The binder covered a surface of the bifunctional protein PyrR made of two neighbouring patches: a helical face rich in arginines, and a set of loops where charged and nonpolar side chains lay close together.

Target sequence: MEERILIDEAGMMRAIRRIGHEILERNKGLSNALIIGIERRGVYIAKRLQAQIEAIEGIQVDVATMDVSLYRDDRSNQPKEGPPFTMDTTGKIVILVDDVLFTGRTIRSALNALMDAGRPSAIQLAVLVDRGHRELPIRADYVGKNIPTSHLETVQVRVHEVDGDDSVVIF

Starting binder, a minibinder of 83 residues: IEKLSENEYRFTIRNLPALVRKRFPGAEALIEGTYEKDERYGRSHFDIEVTLYKDGKDVTKELSEKLYFKIYKVARKRLKKLR

Here is the predicted structure of the unmutated complex.
């Protein structure tokens, strides 16, 4: 299967910078904010957003990770396994970060984990790519690129920390 | 501001923000902005590319995020007046 580059390294950097700027503009005073990266690649996008916001504003913004495996929608007979999410986010503005928005089921799992552990005052969603095919009423508040796809296509976000390069590809 | 196509604009910022001028005296920033409308989300933005030139050399990778953002804000403000 031949892959195509949809967003190169420079384009991906510009998208993350724009999302960081939009987060800053919508959320005056991020001292009560928490950025949560959804494993795996959402974590590295979240850390890049954290570093950008801190470099611009000179404030520290907490970042955490989330493994949604325990909270997944059960489309198989396999037991749900994974670490529980135990961080109490009550009263915080939570910014969930993922690499790709597809059906919305990963985000639903993240919401379950958050609400199981606390009562955040607001939850916002940032994704680098929205590829379409939503099965739930879930939209991102911040979108890097809206890339329409067929069900046969796969969109992969690559990050230097895992994949050795920064890009968005389709195959 | 030069309009290259329906949604594409190009211009140079010579009077850069003070902190940028201090770090890169004599530099100029080339701005290339593409208007993008996200029909699924019903909103729009500019995809803004900043290239910093000093003595004819592209020194963009030497920009810190703070300095990049200062240039970006000037560029975005000028582009927003077009739409």
């Amino acid at each position: 299967m031949e892959e195509r580059i949809l967003i190169d390294e420079a384009g991906m950097m510009r998208a993350i910078r724009r999302i960081g700027h939009e987060i800053l503009e919508r959320n005056k005073g991020l001292s009560n904010a928490l950025i949560i990266g959804i494993e795996r690649r959402g974590v590295y996008i979240a850390k890049r957003l954290q570093a950008q916001i801190e470099a611009i504003e000179g404030i520290q913004v907490d970042v955490a990770t989330m493994d949604v495996s325990l909270y997944r929608d059960d489309r198989s007979n396999q037991p749900k396994e994974g670490p529980p999410f135990t961080m109490d986010t009550t009263g915080k503005i939570v910014i969930l970060v993922d690499d790709v928005l597809f059906t919305g089921r990963t985000i639903r799992s993240a919401l379950n984990a958050l609400m199981d552990a606390g009562r955040p005052s607001a939850i916002q969603l940032a994704v680098l790519v929205d590829r379409g095919h939503r099965e739930l009423p879930i939209r991102a508040d911040y979108v890097g690129k809206n890339i329409p796809t067929s069900h046969l296509e796969t969109v992969q976000v690559r990050v230097h920390e895992v994949d050795g390069d920064d890009s968005v590809v389709i195959f | 501001i030069e309009k290259l196509s329906e949604n594409e604009y190009r211009f140079t910022i010579r009077n850069l923000p003070a902190l940028v001028r201090k770090r890169f005296p004599g530099a100029e920033a080339l701005i290339e902005g593409t208007y993008e409308k996200d029909e699924r989300y019903g909103r729009s933005h500019f995809d803004i590319e900043v290239t910093l030139y000093k003595d004819g050399k592209d020194v963009t990778k030497e920009l810190s995020e703070k300095l990049y953002f200062k240039i970006y804000k000037v560029a975005r403000k000028r582009l927003k007046k077009l739409r």

On the target, the helical face included R14, R17, R18, H21, E22, E25, Q52, A55 and I56, while the loops supplied D130, R134, R139, A140, V143 and N146. The binder met them with its third and fourth strands, the loop between those strands, and its second helix. All structures and binding effects here were computed, and none was measured. Each variant was built on, and compared with, the best design up to that point, called the baseline.

H45Y, on the binder's fourth strand, made predicted binding far stronger. The histidine had packed against the target's R18 and hydrogen-bonded to it. Tyrosine kept the packing and instead hydrogen-bonded to the backbone of the target's G144. Its longer reach and broader ring, a good partner for arginine, probably suited this spot between helix and loop. H45Y entered the baseline.

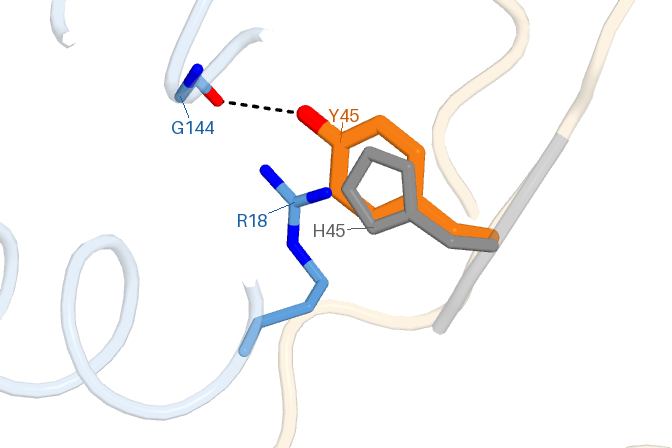
H45Y, with the old side chain in gray, the new one in orange, and the target's R18 and G144 in blue. Throughout, dashed lines are the polar contacts of just the one model drawn; the text follows the consensus of the predictions, so the two can differ.

Y41D, in the binder's loop, ranked far worse. The tyrosine had lain against the target's D130, R139, A140 and V143, with hydrogen bonds to D130, R134 and the A140 backbone. Aspartate offered only a salt bridge to R139, apparently a poor exchange for all that.

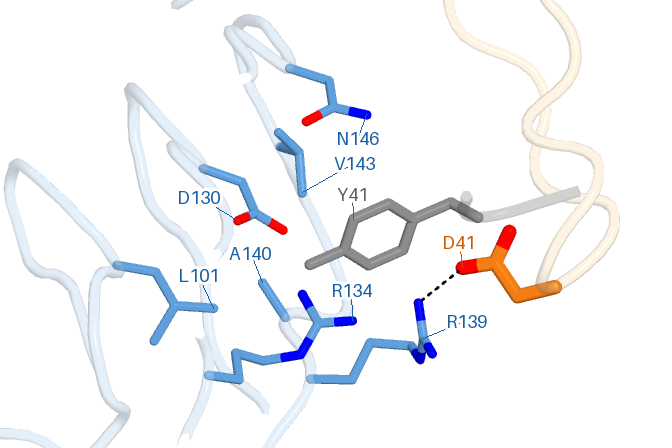
Y41D near the target's D130, R134, R139, A140 and V143.

With F69D, on the second helix, computed binding stayed about level. Phenylalanine had rested on the target's H21 and I56. Aspartate still touched I56, formed a salt bridge with R17 and hydrogen-bonded to H21 and Q52. These polar contacts may have offset the missing ring, but the baseline kept F69.

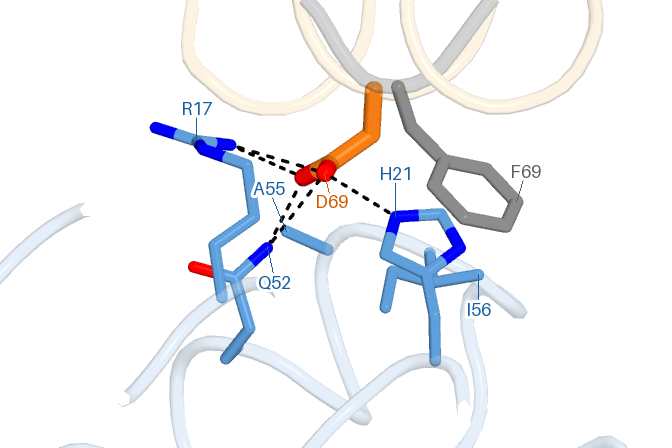
F69D among the target's R17, H21, Q52 and I56.

F69Y ranked better. The ring stayed on the target's H21 and I56, and the added hydroxyl reached E25. Gaining a hydrogen bond without giving up packing was the likely advantage, and the baseline became H45Y/F69Y.

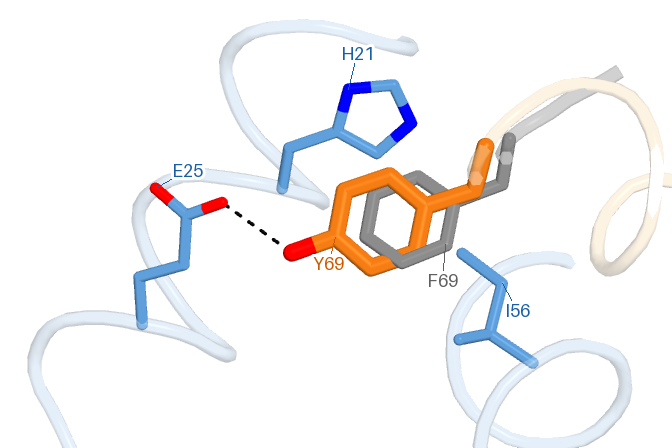
F69Y with the target's H21, E25 and I56.

For Y41P/Y45F, computed binding went down sharply. The binder shifted on the target. Proline only grazed the target's R139, where tyrosine had been firmly seated, and F45 lay against G144 and K145 instead of R18. The binder's D38 also lost hold of the target's N146. The two edits could not be judged separately.

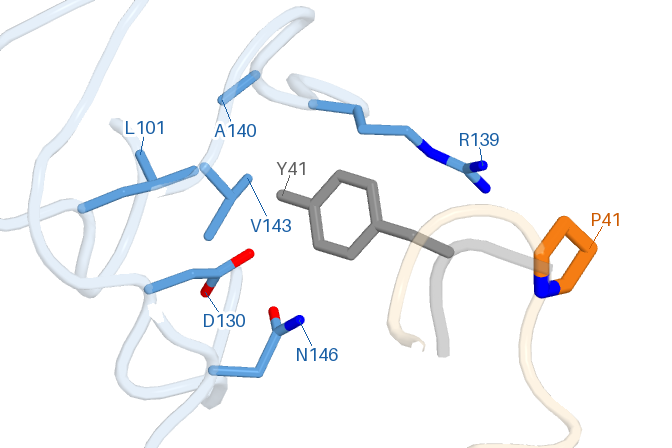
Y41P beside the target's D130, R139, A140 and V143.

Y41D, now on the H45Y/F69Y baseline, again ranked far worse. This time the aspartate formed no salt bridge and merely brushed the target's R139 and N146. As before, the binder's Y45 moved from the target's R18 to V143, suggesting that Y41 also helped hold neighbouring contacts in place.

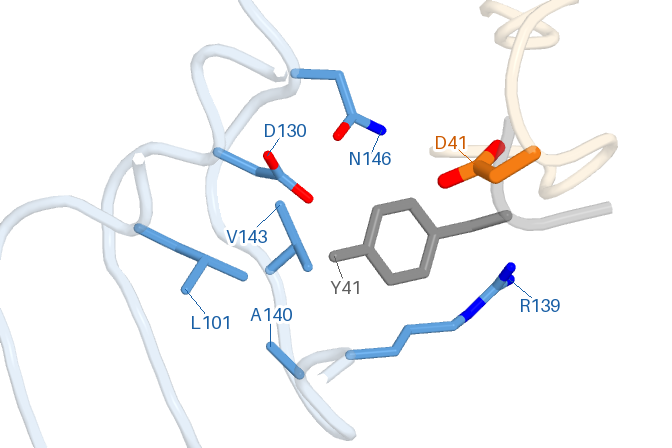
Y41D with the target's D130, R139, V143 and N146.

Predicted binding was stronger with R40E/E49A. In the binder's loop, R40 had made only glancing contacts. Glutamate formed a salt bridge with the target's R134 and hydrogen-bonded to N146 and, through the backbone, to R139. On the fourth strand, alanine gave up the salt bridge and packing between E49 and the target's R14. An acid plausibly suited the arginine-bearing loops, though neither edit was tested alone. Both joined the baseline.

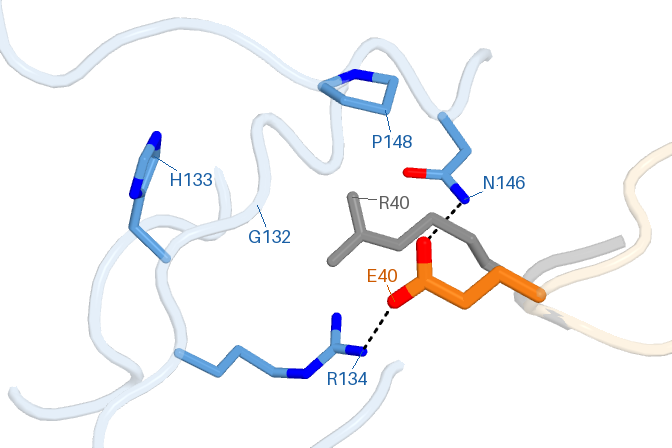
R40E near the target's H133, R134 and N146.

Y45D sent computed binding far down. Tyrosine had lain against the target's R18, whereas aspartate found no stable partner. The binder moved, and its D38 and E40 lost their bonds to the target's N146, with E40 also leaving R134. A short acid seemed unable to replace the ring, even with an arginine nearby.

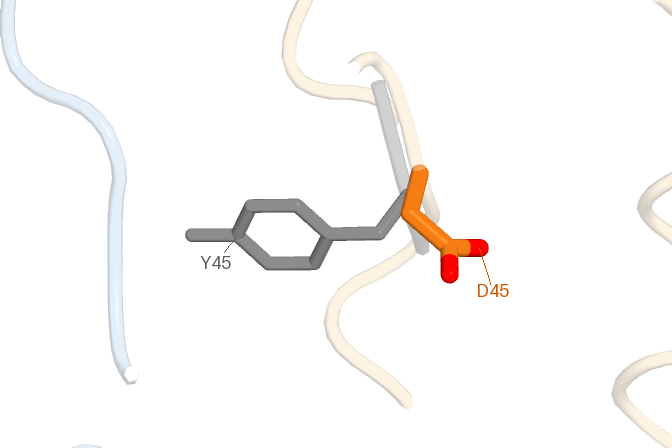
Y45D, with the old binder superimposed on the new pose and no target residue near enough to draw.

E65W, on the second helix, ranked far worse. Glutamate had formed a salt bridge with the target's R17 while touching Q52 and A55. Tryptophan packed against all three but could not pair with the arginine's charge, which probably mattered more here than added bulk.

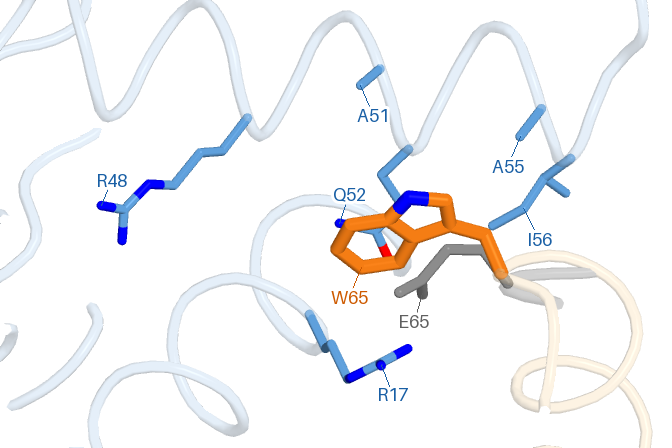
E65W against the target's R17, Q52 and A55.

Y41F/E65R made predicted binding far weaker. No reliable pose emerged, so the new contacts could not be read. One edit removed the tyrosine's hydroxyl, and the other put a positive charge where glutamate had paired with the target's R17. Either or both could have been responsible.

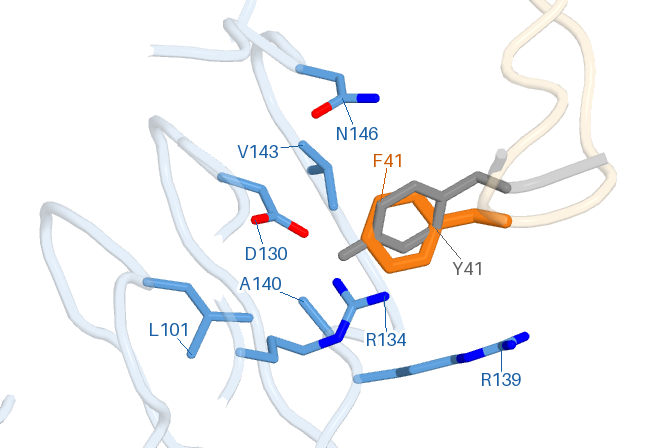
Y41F with the target's D130, R139, A140 and V143.

Computed binding went down with R43W, on the fourth strand. Although the arginine had sat near the like charge of the target's R18, it had formed a salt bridge with E22 and a hydrogen bond to the V143 backbone. Tryptophan replaced these with packing on D141 and V143, which appeared to be worth less.

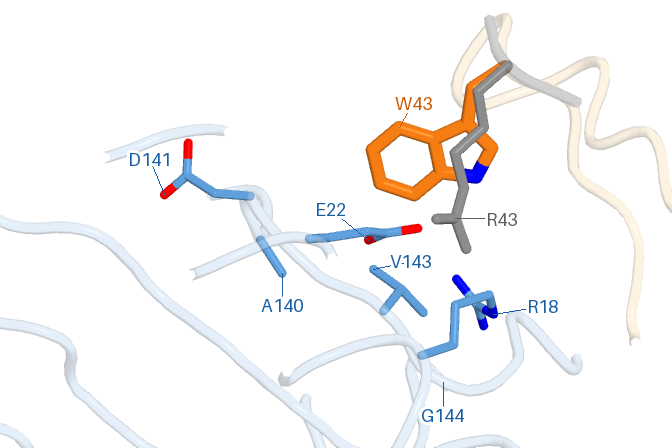
R43W among the target's R18, E22, D141 and V143.

D38Q, on the third strand, ranked about the same. Aspartate had touched and hydrogen-bonded to the target's N146. Glutamine bonded instead to the backbone of the target's V143, while the binder's R43 lost its own bond there and E36 regained a salt bridge with the target's K145. The exchanges seemed to cancel, and D38 stayed.

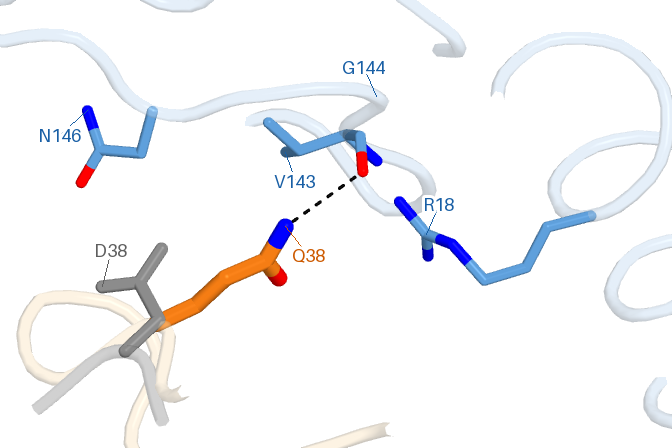
D38Q near the target's V143, G144 and N146.

K66L left predicted binding essentially unchanged. On the second helix, lysine had only skimmed the target's A55 and I56. Leucine packed against I56, a sensible nonpolar match but perhaps too peripheral to count, and it was not carried forward.

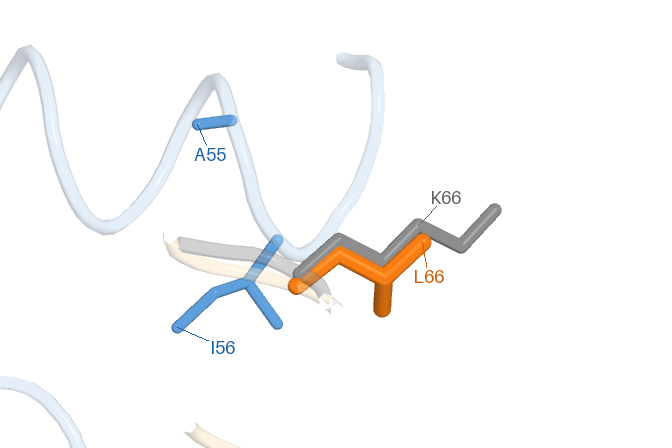
K66L beside the target's A55 and I56.

Y41M ranked worse. Methionine packed on the target's D141 and V143, but reproduced neither the tyrosine's broad contact nor its hydrogen bonds to D130, R139 and A140. The binder's E40 also lost its bond to the target's N146. A flexible nonpolar chain seemed to do only part of the job.

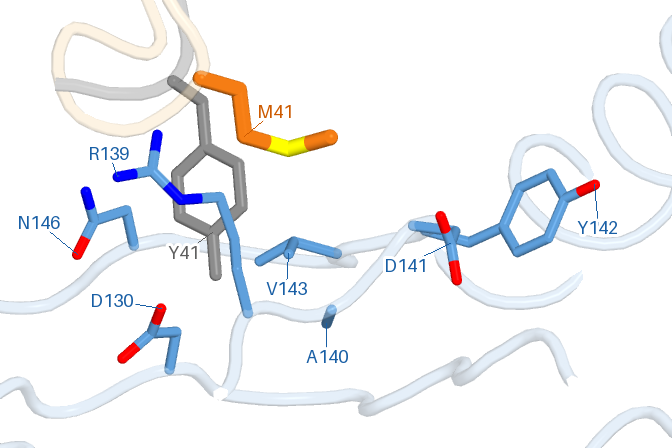
Y41M with the target's D130, R139, D141 and V143.

With D47M/R76H, computed binding fell steeply. On the fourth strand, methionine traded a salt bridge with the target's R14 for packing on R14 and R18. On the second helix, histidine scarcely reached the target's E25, which arginine had held in a salt bridge. Losing both charge pairs was the likely cause, though their shares were unknown.

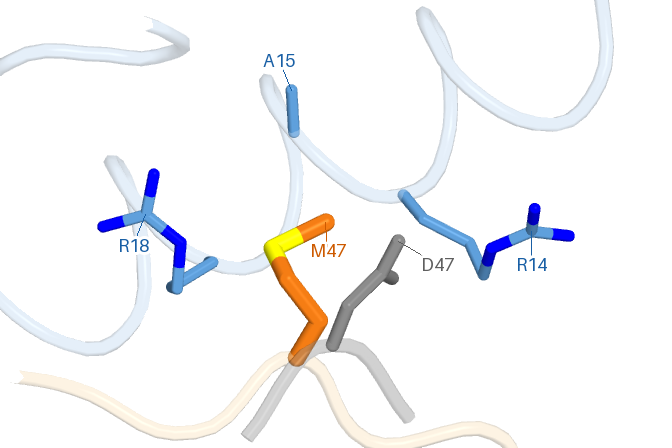
D47M near the target's R14, A15 and R18.

Y41E gave weaker predicted binding. Glutamate formed salt bridges with the target's R134 and R139, but the tyrosine's packing and its bonds to D130 and A140 were gone. Even two charge pairs apparently could not make up for a well-seated tyrosine.

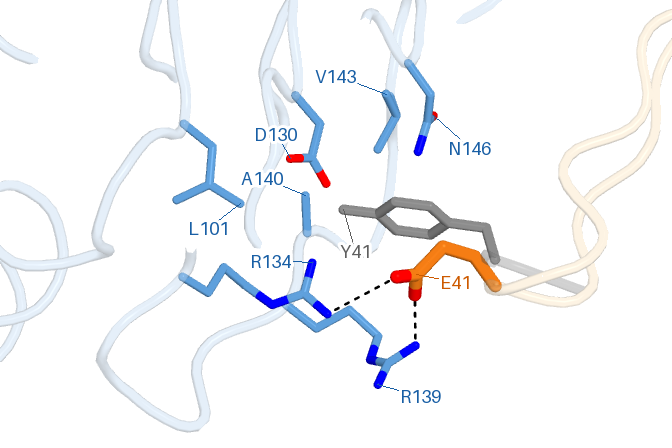
Y41E among the target's D130, R134, R139 and A140.

The best design overall was therefore R40E/H45Y/E49A/F69Y, which ranked far better than the start and had a confidently predicted interface.

Final sequence: IEKLSENEYRFTIRNLPALVRKRFPGAEALIEGTYEKDEEYGRSYFDIAVTLYKDGKDVTKELSEKLYYKIYKVARKRLKKLR

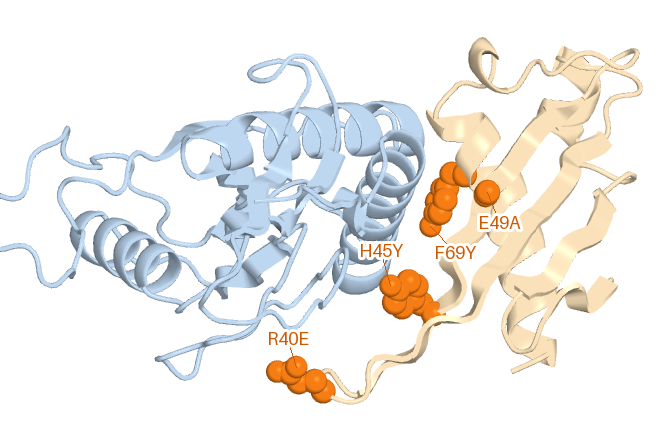
The whole final complex, with the target in pale blue, the binder in pale orange and the side chains that differ from the start as orange spheres.

For this target, the predictions favored tyrosines at three binder positions, surrounded by matched charges. Y41 combined packing and hydrogen bonds in the target's loops around D130, R139, A140 and V143, and every replacement tried alone ranked lower. Y45 lay against the target's R18, outranking both histidine and aspartate. Y69 covered the target's H21 and I56 while bonding to E25. The binder's Y68 and Y72 added packing on the target's R17 and H21, but were never varied.

Around these rings, the favored design set the binder's acids E40, D47 and E65 against the target's R134, R14 and R17, and its arginines R43 and R76 against the target's E22 and E25, respectively. The evidence was clearest for E65 and R43, since the others changed only in paired edits. Binder positions 38 and 66 tolerated the substitutions tried, and the salt bridge from position 49 could be given up alongside R40E. The predictions argued against replacing Y41 or Y45 with an acid, however basic the surroundings, and against trading the salt bridges at 43 or 65 for a bulky aromatic side chain.